Interviewer: What chemical problem does this site pose?

Designer: The target, a TIGR03067 domain-containing protein from Actinomycetes, offers a hydrophobic patch bordered by mostly acidic residues. An 89-residue minibinder has to cover nonpolar surface while accommodating charges that are costly to take out of water. All structures and binding effects here are computed rather than measured.

Interviewer: The target sequence is: MRRLTGRWRIVEMDLWDRDAIDLVEPGFIELAADGTGQFGFIAVRGWMDCRTIERDSRTAVGFSWDGDDEGDQVSGRGWAALAQDATLEGHLFIHRGDDSGFRAEPYDRADRREGR

The starting binder is: NNVVDISPEERKRLVILLEFKVRRFMKRRGLTVIPESIELYDEDGRNIARVVVKDENGKRYALYIPFERVDGELKPLVKPENVKIEPLN

The two are predicted to dock like this:
Amino acid sequence: MRRLTGRWRIVEMDLWDRDAIDLVEPGFIELAADGTGQFGFIAVRGWMDCRTIERDSRTAVGFSWDGDDEGDQVSGRGWAALAQDATLEGHLFIHRGDDSGFRAEPYDRADRREGR
Amino acid sequence: NNVVDISPEERKRLVILLEFKVRRFMKRRGLTVIPESIELYDEDGRNIARVVVKDENGKRYALYIPFERVDGELKPLVKPENVKIEPLN
């Protein structure tokens, strides 16, 4: 859990491009050591209940969430795991809706411009 | 058929919201959105989005979804009481 703690910038999703991800604010996922968390992408904001899981010796969490999509209640589940390159990868499932993979980077590093 | 005073950026934002919300709205009915189908127009002072969806057999339907400007932002009203659906031939 500790290595997953912090704020992550969502840089890629399987179903949506950057313009969509960042529609309202820069897409993010934030994980706390106490097993709480939150995320935002498109116009969705979710609040997470995380459980540490073991997955092929990877640091990972499984989670459920509930939230808001411009006044409409939404909910779902997902998982996130630390990748070898110290990025966060996972999947987010919207209850009775879409599901998408995602990839995120440490938020402060993602704000820096990359040359190439 | 065009809505008045929607910028290209506002149109892009509204199309993203429509695709996201309509996909969720239609998922349990087995209908998927045809993304290039979305048309925005004014009908007697009402702002309408026409979205084409299709079922698993390829049969198509038109959804008519109102949208409005709320606090300067265009918001589609994707709710059962607002969405009209008609089959296409």
């Amino acid at each position: 859990m500790r290595r997953l703690t912090g704020r992550w910038r969502i840089v890629e999703m399987d179903l949506w491009d950057r313009d969509a991800i960042d529609l309202v604010e820069p897409g993010f996922i934030e994980l706390a050591a106490d097993g709480t968390g939150q995320f935002g992408f498109i116009a969705v904001r979710g609040w997470m209940d995380c459980r540490t899981i073991e997955r092929d010796s990877r640091t990972a969490v499984g989670f459920s969430w509930d939230g808001d999509d411009e006044g409409d209640q939404v909910s779902g589940r997902g998982w996130a795991a630390l990748a070898q390159d110290a990025t966060l990868e996972g999947h987010l499932f919207i209850h009775r809706g879409d599901d998408s993979g995602f990839r995120a980077e440490p938020y402060d590093r993602a704000d820096r411009r990359e040359g190439r | 058929n065009n809505v008045v005073d929607i910028s290209p950026e506002e149109r892009k934002r509204l199309v993203i919201l429509l695709e996201f919300k309509v996909r969720r709205f239609m998922k349990r009915r087995g209908l998927t959105v045809i993304p290039e189908s979305i048309e925005l127009y004014d009908e007697d002072g009402r702002n309408i989005a026409r979205v084409v969806v299709k079922d698993e057999n390829g049969k198509r339907y038109a959804l008519y979804i109102p949208f409005e400007r709320v606090d300067g932002e265009l918001k589609p009203l994707v709710k059962p009481e607002n969405v009209k659906i008609e089959p296409l031939n």

How do they meet?

Designer: Mainly through the binder's first helix. Its Phe20 sits against the target's Trp16, Ile42, Val44 and Ile94, while its Arg13, Ile16 and Leu17 gather around target Leu23. Binder Lys12, Lys21, Arg23 and, from a loop, Lys79 form salt bridges. Each step is compared with the parent sequence, the best design up to that point.

Interviewer: Do F20D and R24Y cost us any predicted binding?

Designer: Yes, a great deal is lost in the prediction. In the parent's helix, Phe20 covers the hydrophobic patch and Arg24 touches target Val74. The variant has no reliable placement. Burying aspartate among nonpolar residues is probably costly, though the mutations aren't tested separately.

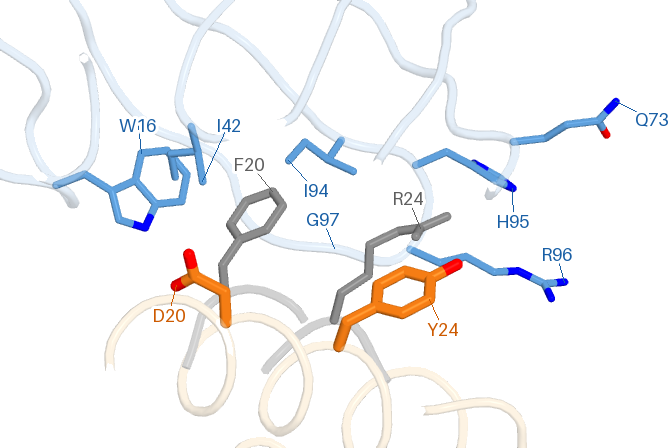
F20D and R24Y overlaid on the parent's pose near target Trp16, Ile42 and Ile94, with old side chains gray, new ones orange and target residues blue. Each close-up shows one of several predicted models, with close polar atoms joined by dashes; the discussion ignores those that don't recur across predictions.

Interviewer: Is predicted binding diminished with L17F and K21T?

Designer: No, it is computed to be about equal, so the parent stays. Binder Phe17 keeps leucine's contact with target Leu23 and adds Ala43 and Glu70. Binder Thr21 gives up lysine's bridges to target Asp69 and Glu70, but binder Arg24 now pairs with Asp69 and Asp72. The gains may offset the losses.

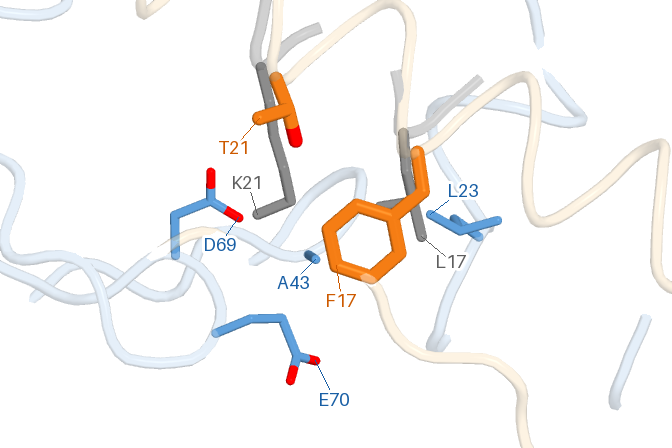
L17F and K21T with target Leu23, Ala43, Asp69 and Glu70.

Interviewer: Tell me whether R13Q and R23A leave modelled binding better or worse.

Designer: Worse, in the model. Binder Gln13 still rests on target Leu23, but Ala23 hardly reaches target Asp98, arginine's former partner. The bridge from binder Lys79 to target Asp72 also disappears. Those losses plausibly outweigh new bridges from binder Arg24.

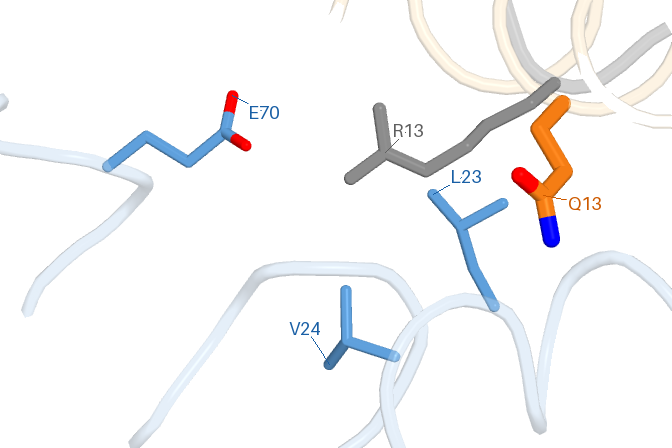
R13Q with target Leu23, Val24 and Glu70.

Interviewer: Are R13F, K21H, R28W and K75Q predicted to improve on the parent sequence?

Designer: No, they are a large predicted setback. They replace binder residues touching target Leu23, bridging Asp69 and Glu70, lying against Arg96 and, from the fourth strand, grazing Glu70, respectively. No dependable arrangement emerges. Removing so much positive charge beside an acidic surface may be responsible.

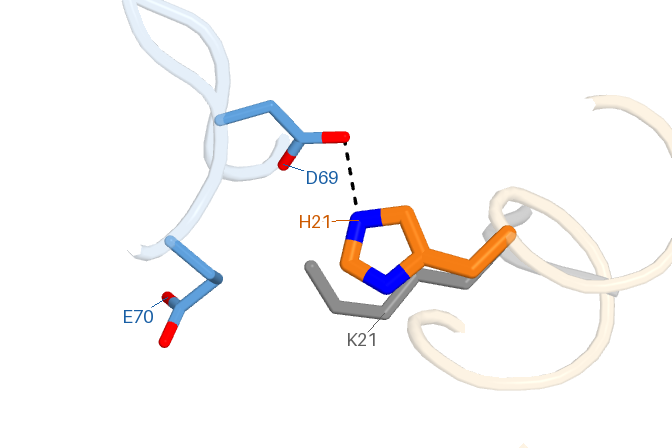
K21H with target Asp69 and Glu70.

Interviewer: Is there a predicted cost to R13F, F20V, R24N and K27Y?

Designer: Yes, computed binding falls sharply. Binder Val20 still touches target Trp16 and Ile42 but misses Val44 and Ile94, which suggests an underfilled patch. Binder Phe13 retains target Leu23, Asn24 trades Val74 for a hydrogen bond to the Asp98 backbone, and Tyr27 touches Arg96 as well as Gly97, apparently without compensating.

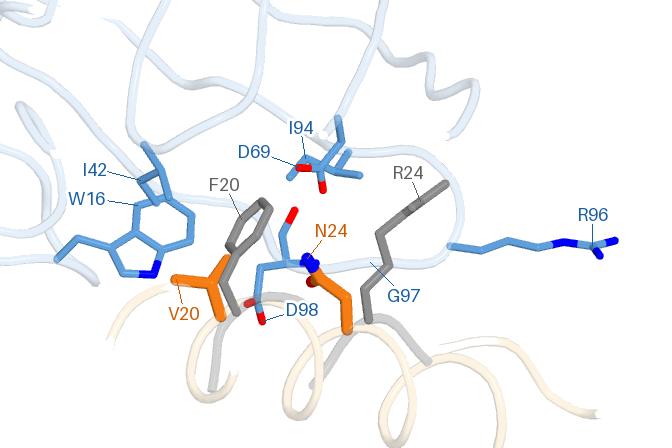
F20V and R24N with target Trp16, Ile42, Ile94 and Asp98.

Interviewer: Is modelled binding diminished by K21R and I48M?

Designer: No, it is predicted to be enhanced, and both enter the parent sequence. Binder Arg21 keeps the bridges to target Asp69 and Glu70, and binder Arg13 gains one to Glu70. Arginine's broad charged group may suit neighbouring carboxylates better than lysine's tip. Position 48, in the binder's second strand, has no steady target contact either way, making K21R the likelier contributor.

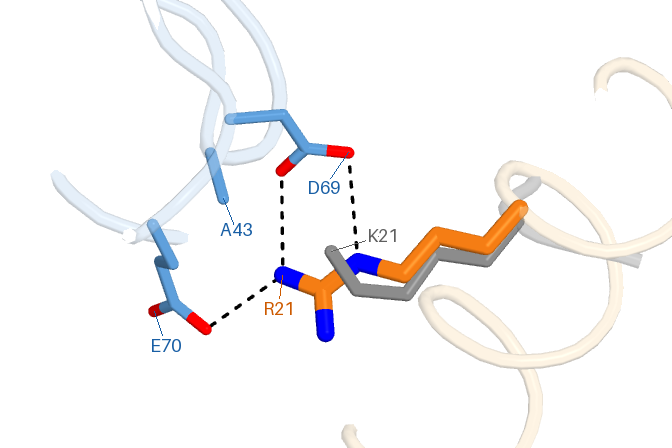
K21R with target Ala43, Asp69 and Glu70.

Interviewer: Do K75E and K79Y leave predicted binding better or worse?

Designer: Neither; it looks about equal in the model, and neither is kept. Binder Tyr79 replaces the salt bridge to target Asp72 with a hydrogen bond and close contact. Binder Glu75 puts a like charge near target Glu70, which lysine only brushed. Charge seems negotiable at these positions.

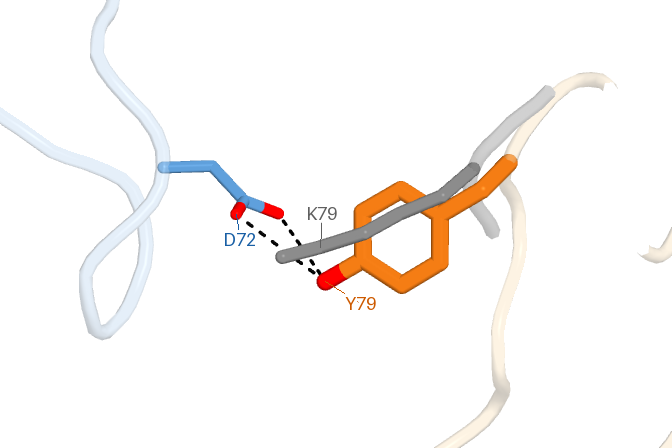
K79Y with target Asp72.

Interviewer: Would K12R, R13M, R21G and K75Q be a predicted improvement?

Designer: No, computed binding is far worse, with no trustworthy pose. Binder position 12 keeps the charge that paired with target Asp19, and position 75 had little contact. However, the arginines bridging target Asp69 and Glu70 are gone, and glycine may also loosen the helix.

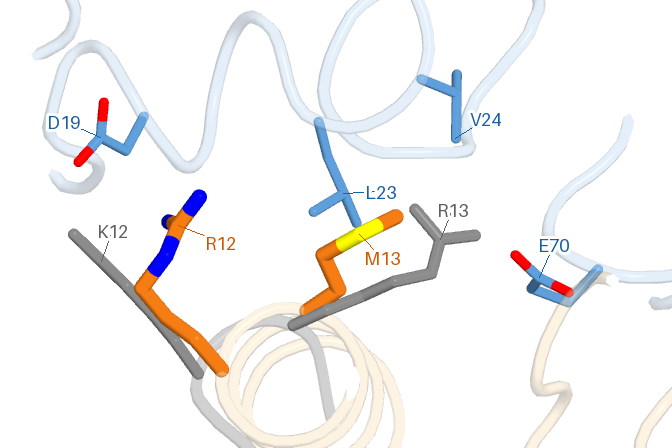
R13M and K12R with target Asp19, Leu23 and Glu70.

Interviewer: Do N2G, R21Q, R28Q and E73K cost any modelled binding?

Designer: Yes, binding is predicted to weaken. Binder Gln21 loses the salt bridges and only skims target Asp69, the likeliest cause. Binder Gln28 removes a like charge beside target Arg96 but scarcely touches it. Binder positions 2, in a loop, and 73, in the fourth strand, have no lasting contact before or after.

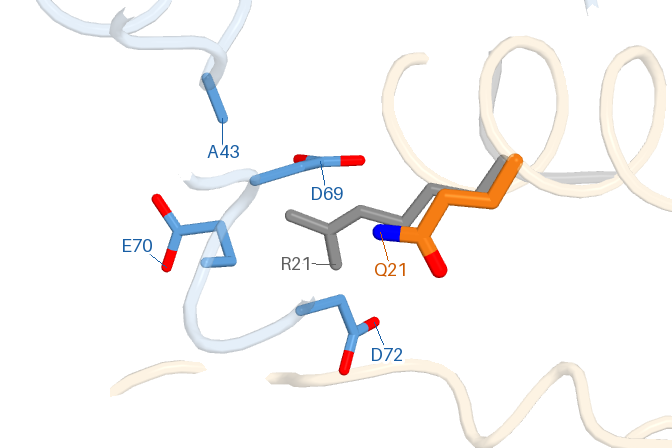
R21Q with target Asp69, Glu70 and Asp72.

Interviewer: Is predicted binding diminished with R13K, I16H, R21A and K79I?

Designer: Yes, greatly, and the modelled pose changes. Binder His16 hydrogen-bonds to target Asp17, whereas isoleucine lay on Ala20 and Leu23. Binder Lys13 leaves target Leu23 and Glu70 to graze Asp19, and the salt bridges from positions 21 and 79 vanish. Losing nonpolar and charged anchors together probably lets the binder shift.

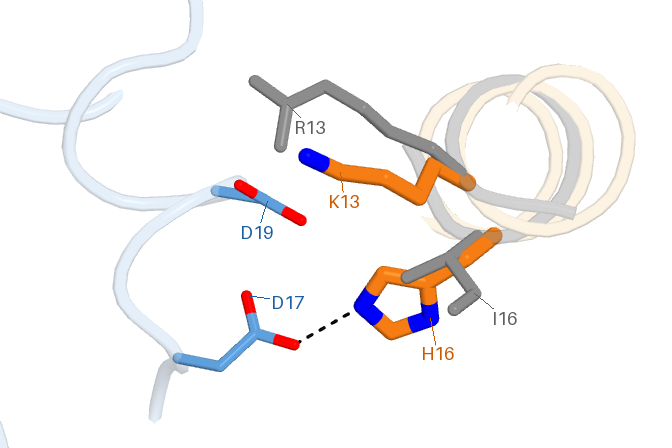
I16H and R13K near target Asp17 and Asp19, with the old binder overlaid on the new pose.

Interviewer: Tell me whether R13V and R21Y leave computed binding better or worse.

Designer: Much worse, by prediction, and the binder cannot be placed with confidence. Neither replacement can recreate the arginines' salt bridges at target Asp69 and Glu70. That suggests this acidic pair favors positive partners over uncharged bulk.

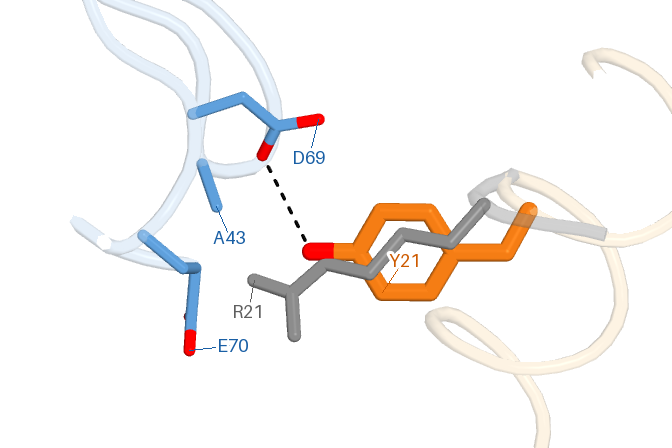
R21Y with target Ala43, Asp69 and Glu70.

Interviewer: Are L17Y, R23D, R24A and R28Y expected to improve on the parent?

Designer: No, predicted binding drops steeply. The original binder residues touch target Leu23, Asp98, Val74 and Arg96, respectively, but the new contacts are too uncertain to read. Binder Asp23 would face target Asp98 with a like charge, possibly turning attraction into repulsion.

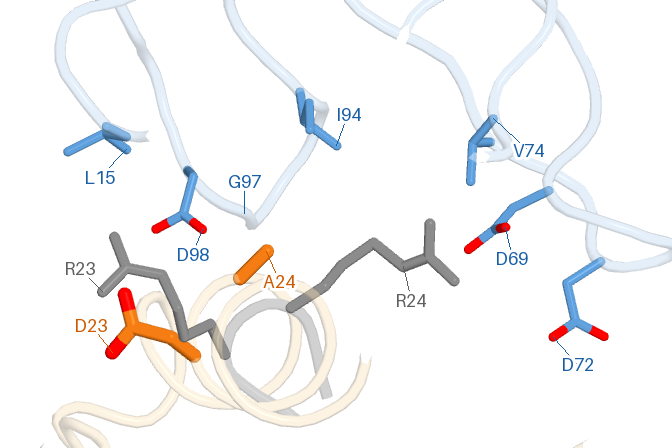
R24A and R23D overlaid on the parent's pose near target Asp69, Val74 and Asp98.

Interviewer: Do R28Q, L31I, I65V and K84R cost us anything in predicted binding?

Designer: No, they bring a large computed gain, and all four join the parent sequence. Binder Arg28 pressed a positive charge against target Arg96; Gln28 instead makes a backbone hydrogen bond with it. Relieved repulsion is a plausible explanation. Yet R28Q also appears in the losing variant with R21Q, and it is never tested alone. The other mutations, in a loop and the third and fifth strands, make no steady target contact but could affect the fold.

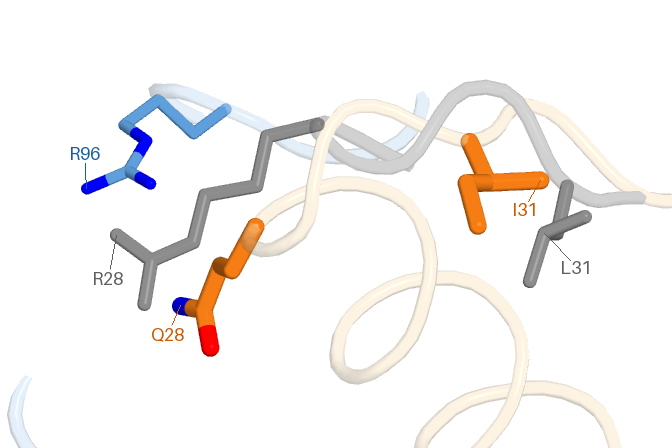
R28Q and L31I with target Arg96.

Interviewer: Is modelled binding diminished by R21Y and R24K?

Designer: Yes, the predicted loss is large. Binder Tyr21 touches target Asp69 and Glu70 and hydrogen-bonds to Asp69, but lacks arginine's charge. Binder Arg24 in this parent bridges target Asp69 and lies against it and Val74; Lys24 bridges Asp69 and Asp72 without that packing. Both charge placement and shape seem to matter.

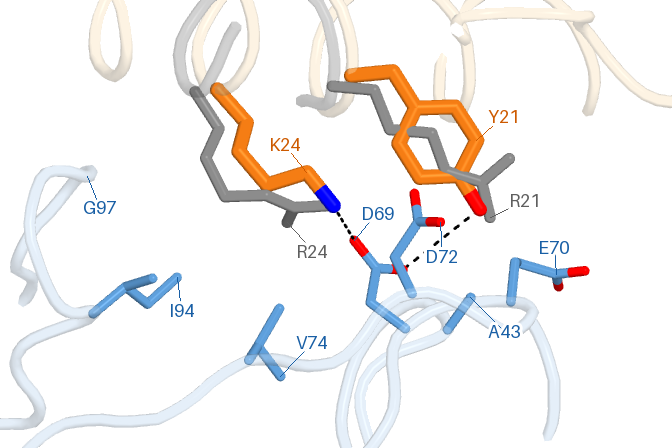
R21Y and R24K with target Asp69, Glu70, Asp72 and Val74.

Interviewer: Is predicted binding better or worse with I16L, F20K, R24H and Q28G?

Designer: Far worse in the model, which finds no convincing pose. Binder Lys20 would put charge into the hydrophobic patch, a likely penalty. The other mutations alter residues contacting target Ala20, Leu23, Asp69, Val74 and Arg96, so the blame may be shared.

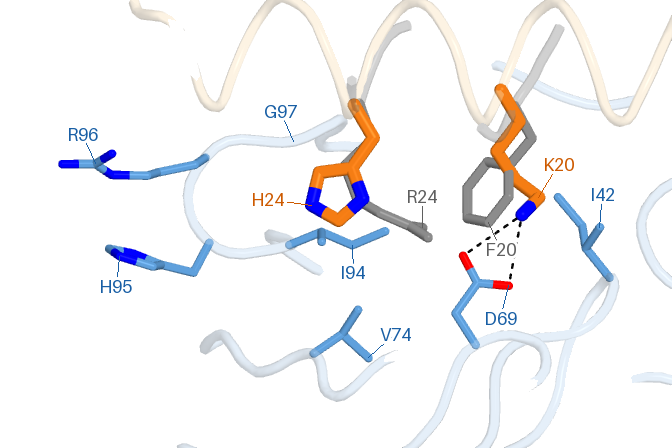
F20K and R24H with target Ile42, Asp69, Val74 and Ile94.

Interviewer: Are S7T, R21H, K54R and K79H a predicted improvement?

Designer: No, modelled binding moves backward. The binder's new histidines, probably mostly neutral, hydrogen-bond to target Asp69 and Asp72 where there were salt bridges. Binder Arg24 also loses its packing against Asp69. Loop position 7 and strand position 54 make no steady contact, so weaker charge pairing is the likely cause.

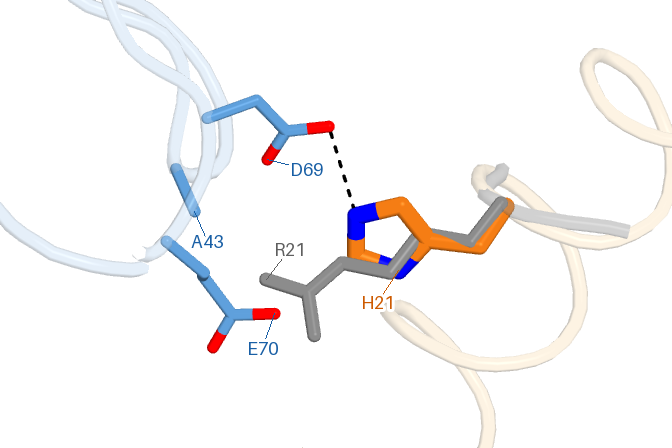
R21H with target Ala43, Asp69 and Glu70.

Interviewer: Do F20Y and K79E carry a cost in computed binding?

Designer: Yes, a heavy predicted one. Binder Tyr20 keeps most of the patch and hydrogen-bonds to target Asp69, but loses Ile94, while binder Arg21 switches from target Glu70 to Asp72. Binder Glu79 now faces its former partner Asp72 with a like charge. The added hydroxyl, the charge reversal or both could be responsible.

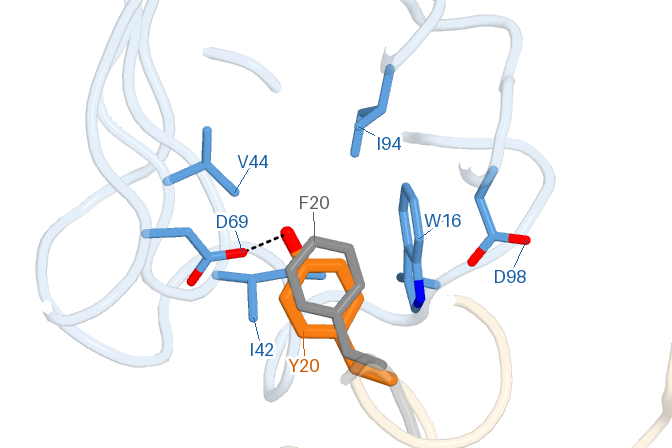
F20Y with target Trp16, Ile42, Val44, Asp69 and Ile94.

Interviewer: Is predicted binding diminished with R29N and K79H?

Designer: No, it roughly holds in the model, and the parent stays. The binder's helical Arg29 only grazed target Arg96, and Asn29 has no steady contact. Binder His79 exchanges the salt bridge for a hydrogen bond and packing with target Asp72. This tolerance points toward R21H as the trouble in the step with two new histidines.

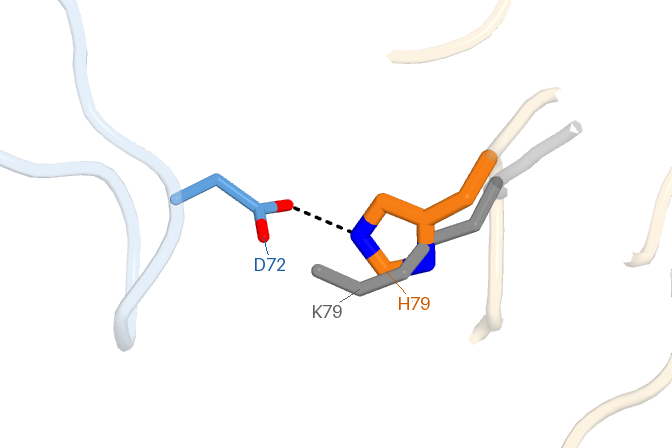
K79H with target Asp72.

Interviewer: Which design comes out best overall?

Designer: The one carrying K21R, R28Q, L31I, I48M, I65V and K84R. It is predicted to bind far better than the start, with a confidently modelled interface. Its sequence is: NNVVDISPEERKRLVILLEFRVRRFMKQRGITVIPESIELYDEDGRNMARVVVKDENGKRYALYVPFERVDGELKPLVKPENVRIEPLN

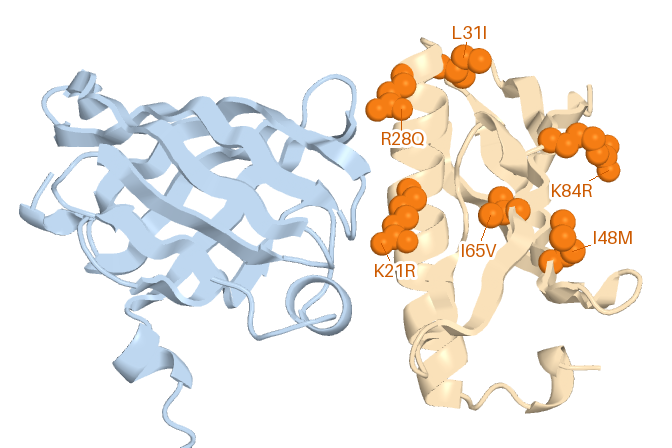
The whole final complex, with the target pale blue, the binder pale orange and side chains that differ from the start as orange spheres.

Interviewer: So what does this target want from a binder?

Designer: The predictions favor a helix with a nonpolar centre and positive flanks. Binder Phe20 covers target Trp16, Ile42, Val44 and Ile94, while binder Ile16 and Leu17 cover target Leu23. Arginines at binder positions 13, 21 and 24 engage the target's Asp69 and Glu70 pair, binder Arg23 meets Asp98, and binder Lys12 meets Asp19. Opposite target Arg96, the favored design has neutral glutamine at position 28. Binder position 79 accepts lysine, tyrosine or histidine as a partner for target Asp72.

Because the mutations come in groups, each preference is an inference. Within that limit, the predictions argue against shrinking or charging binder position 20, stripping the arginines that face acids, and placing acidic side chains opposite target Asp98 or Asp72.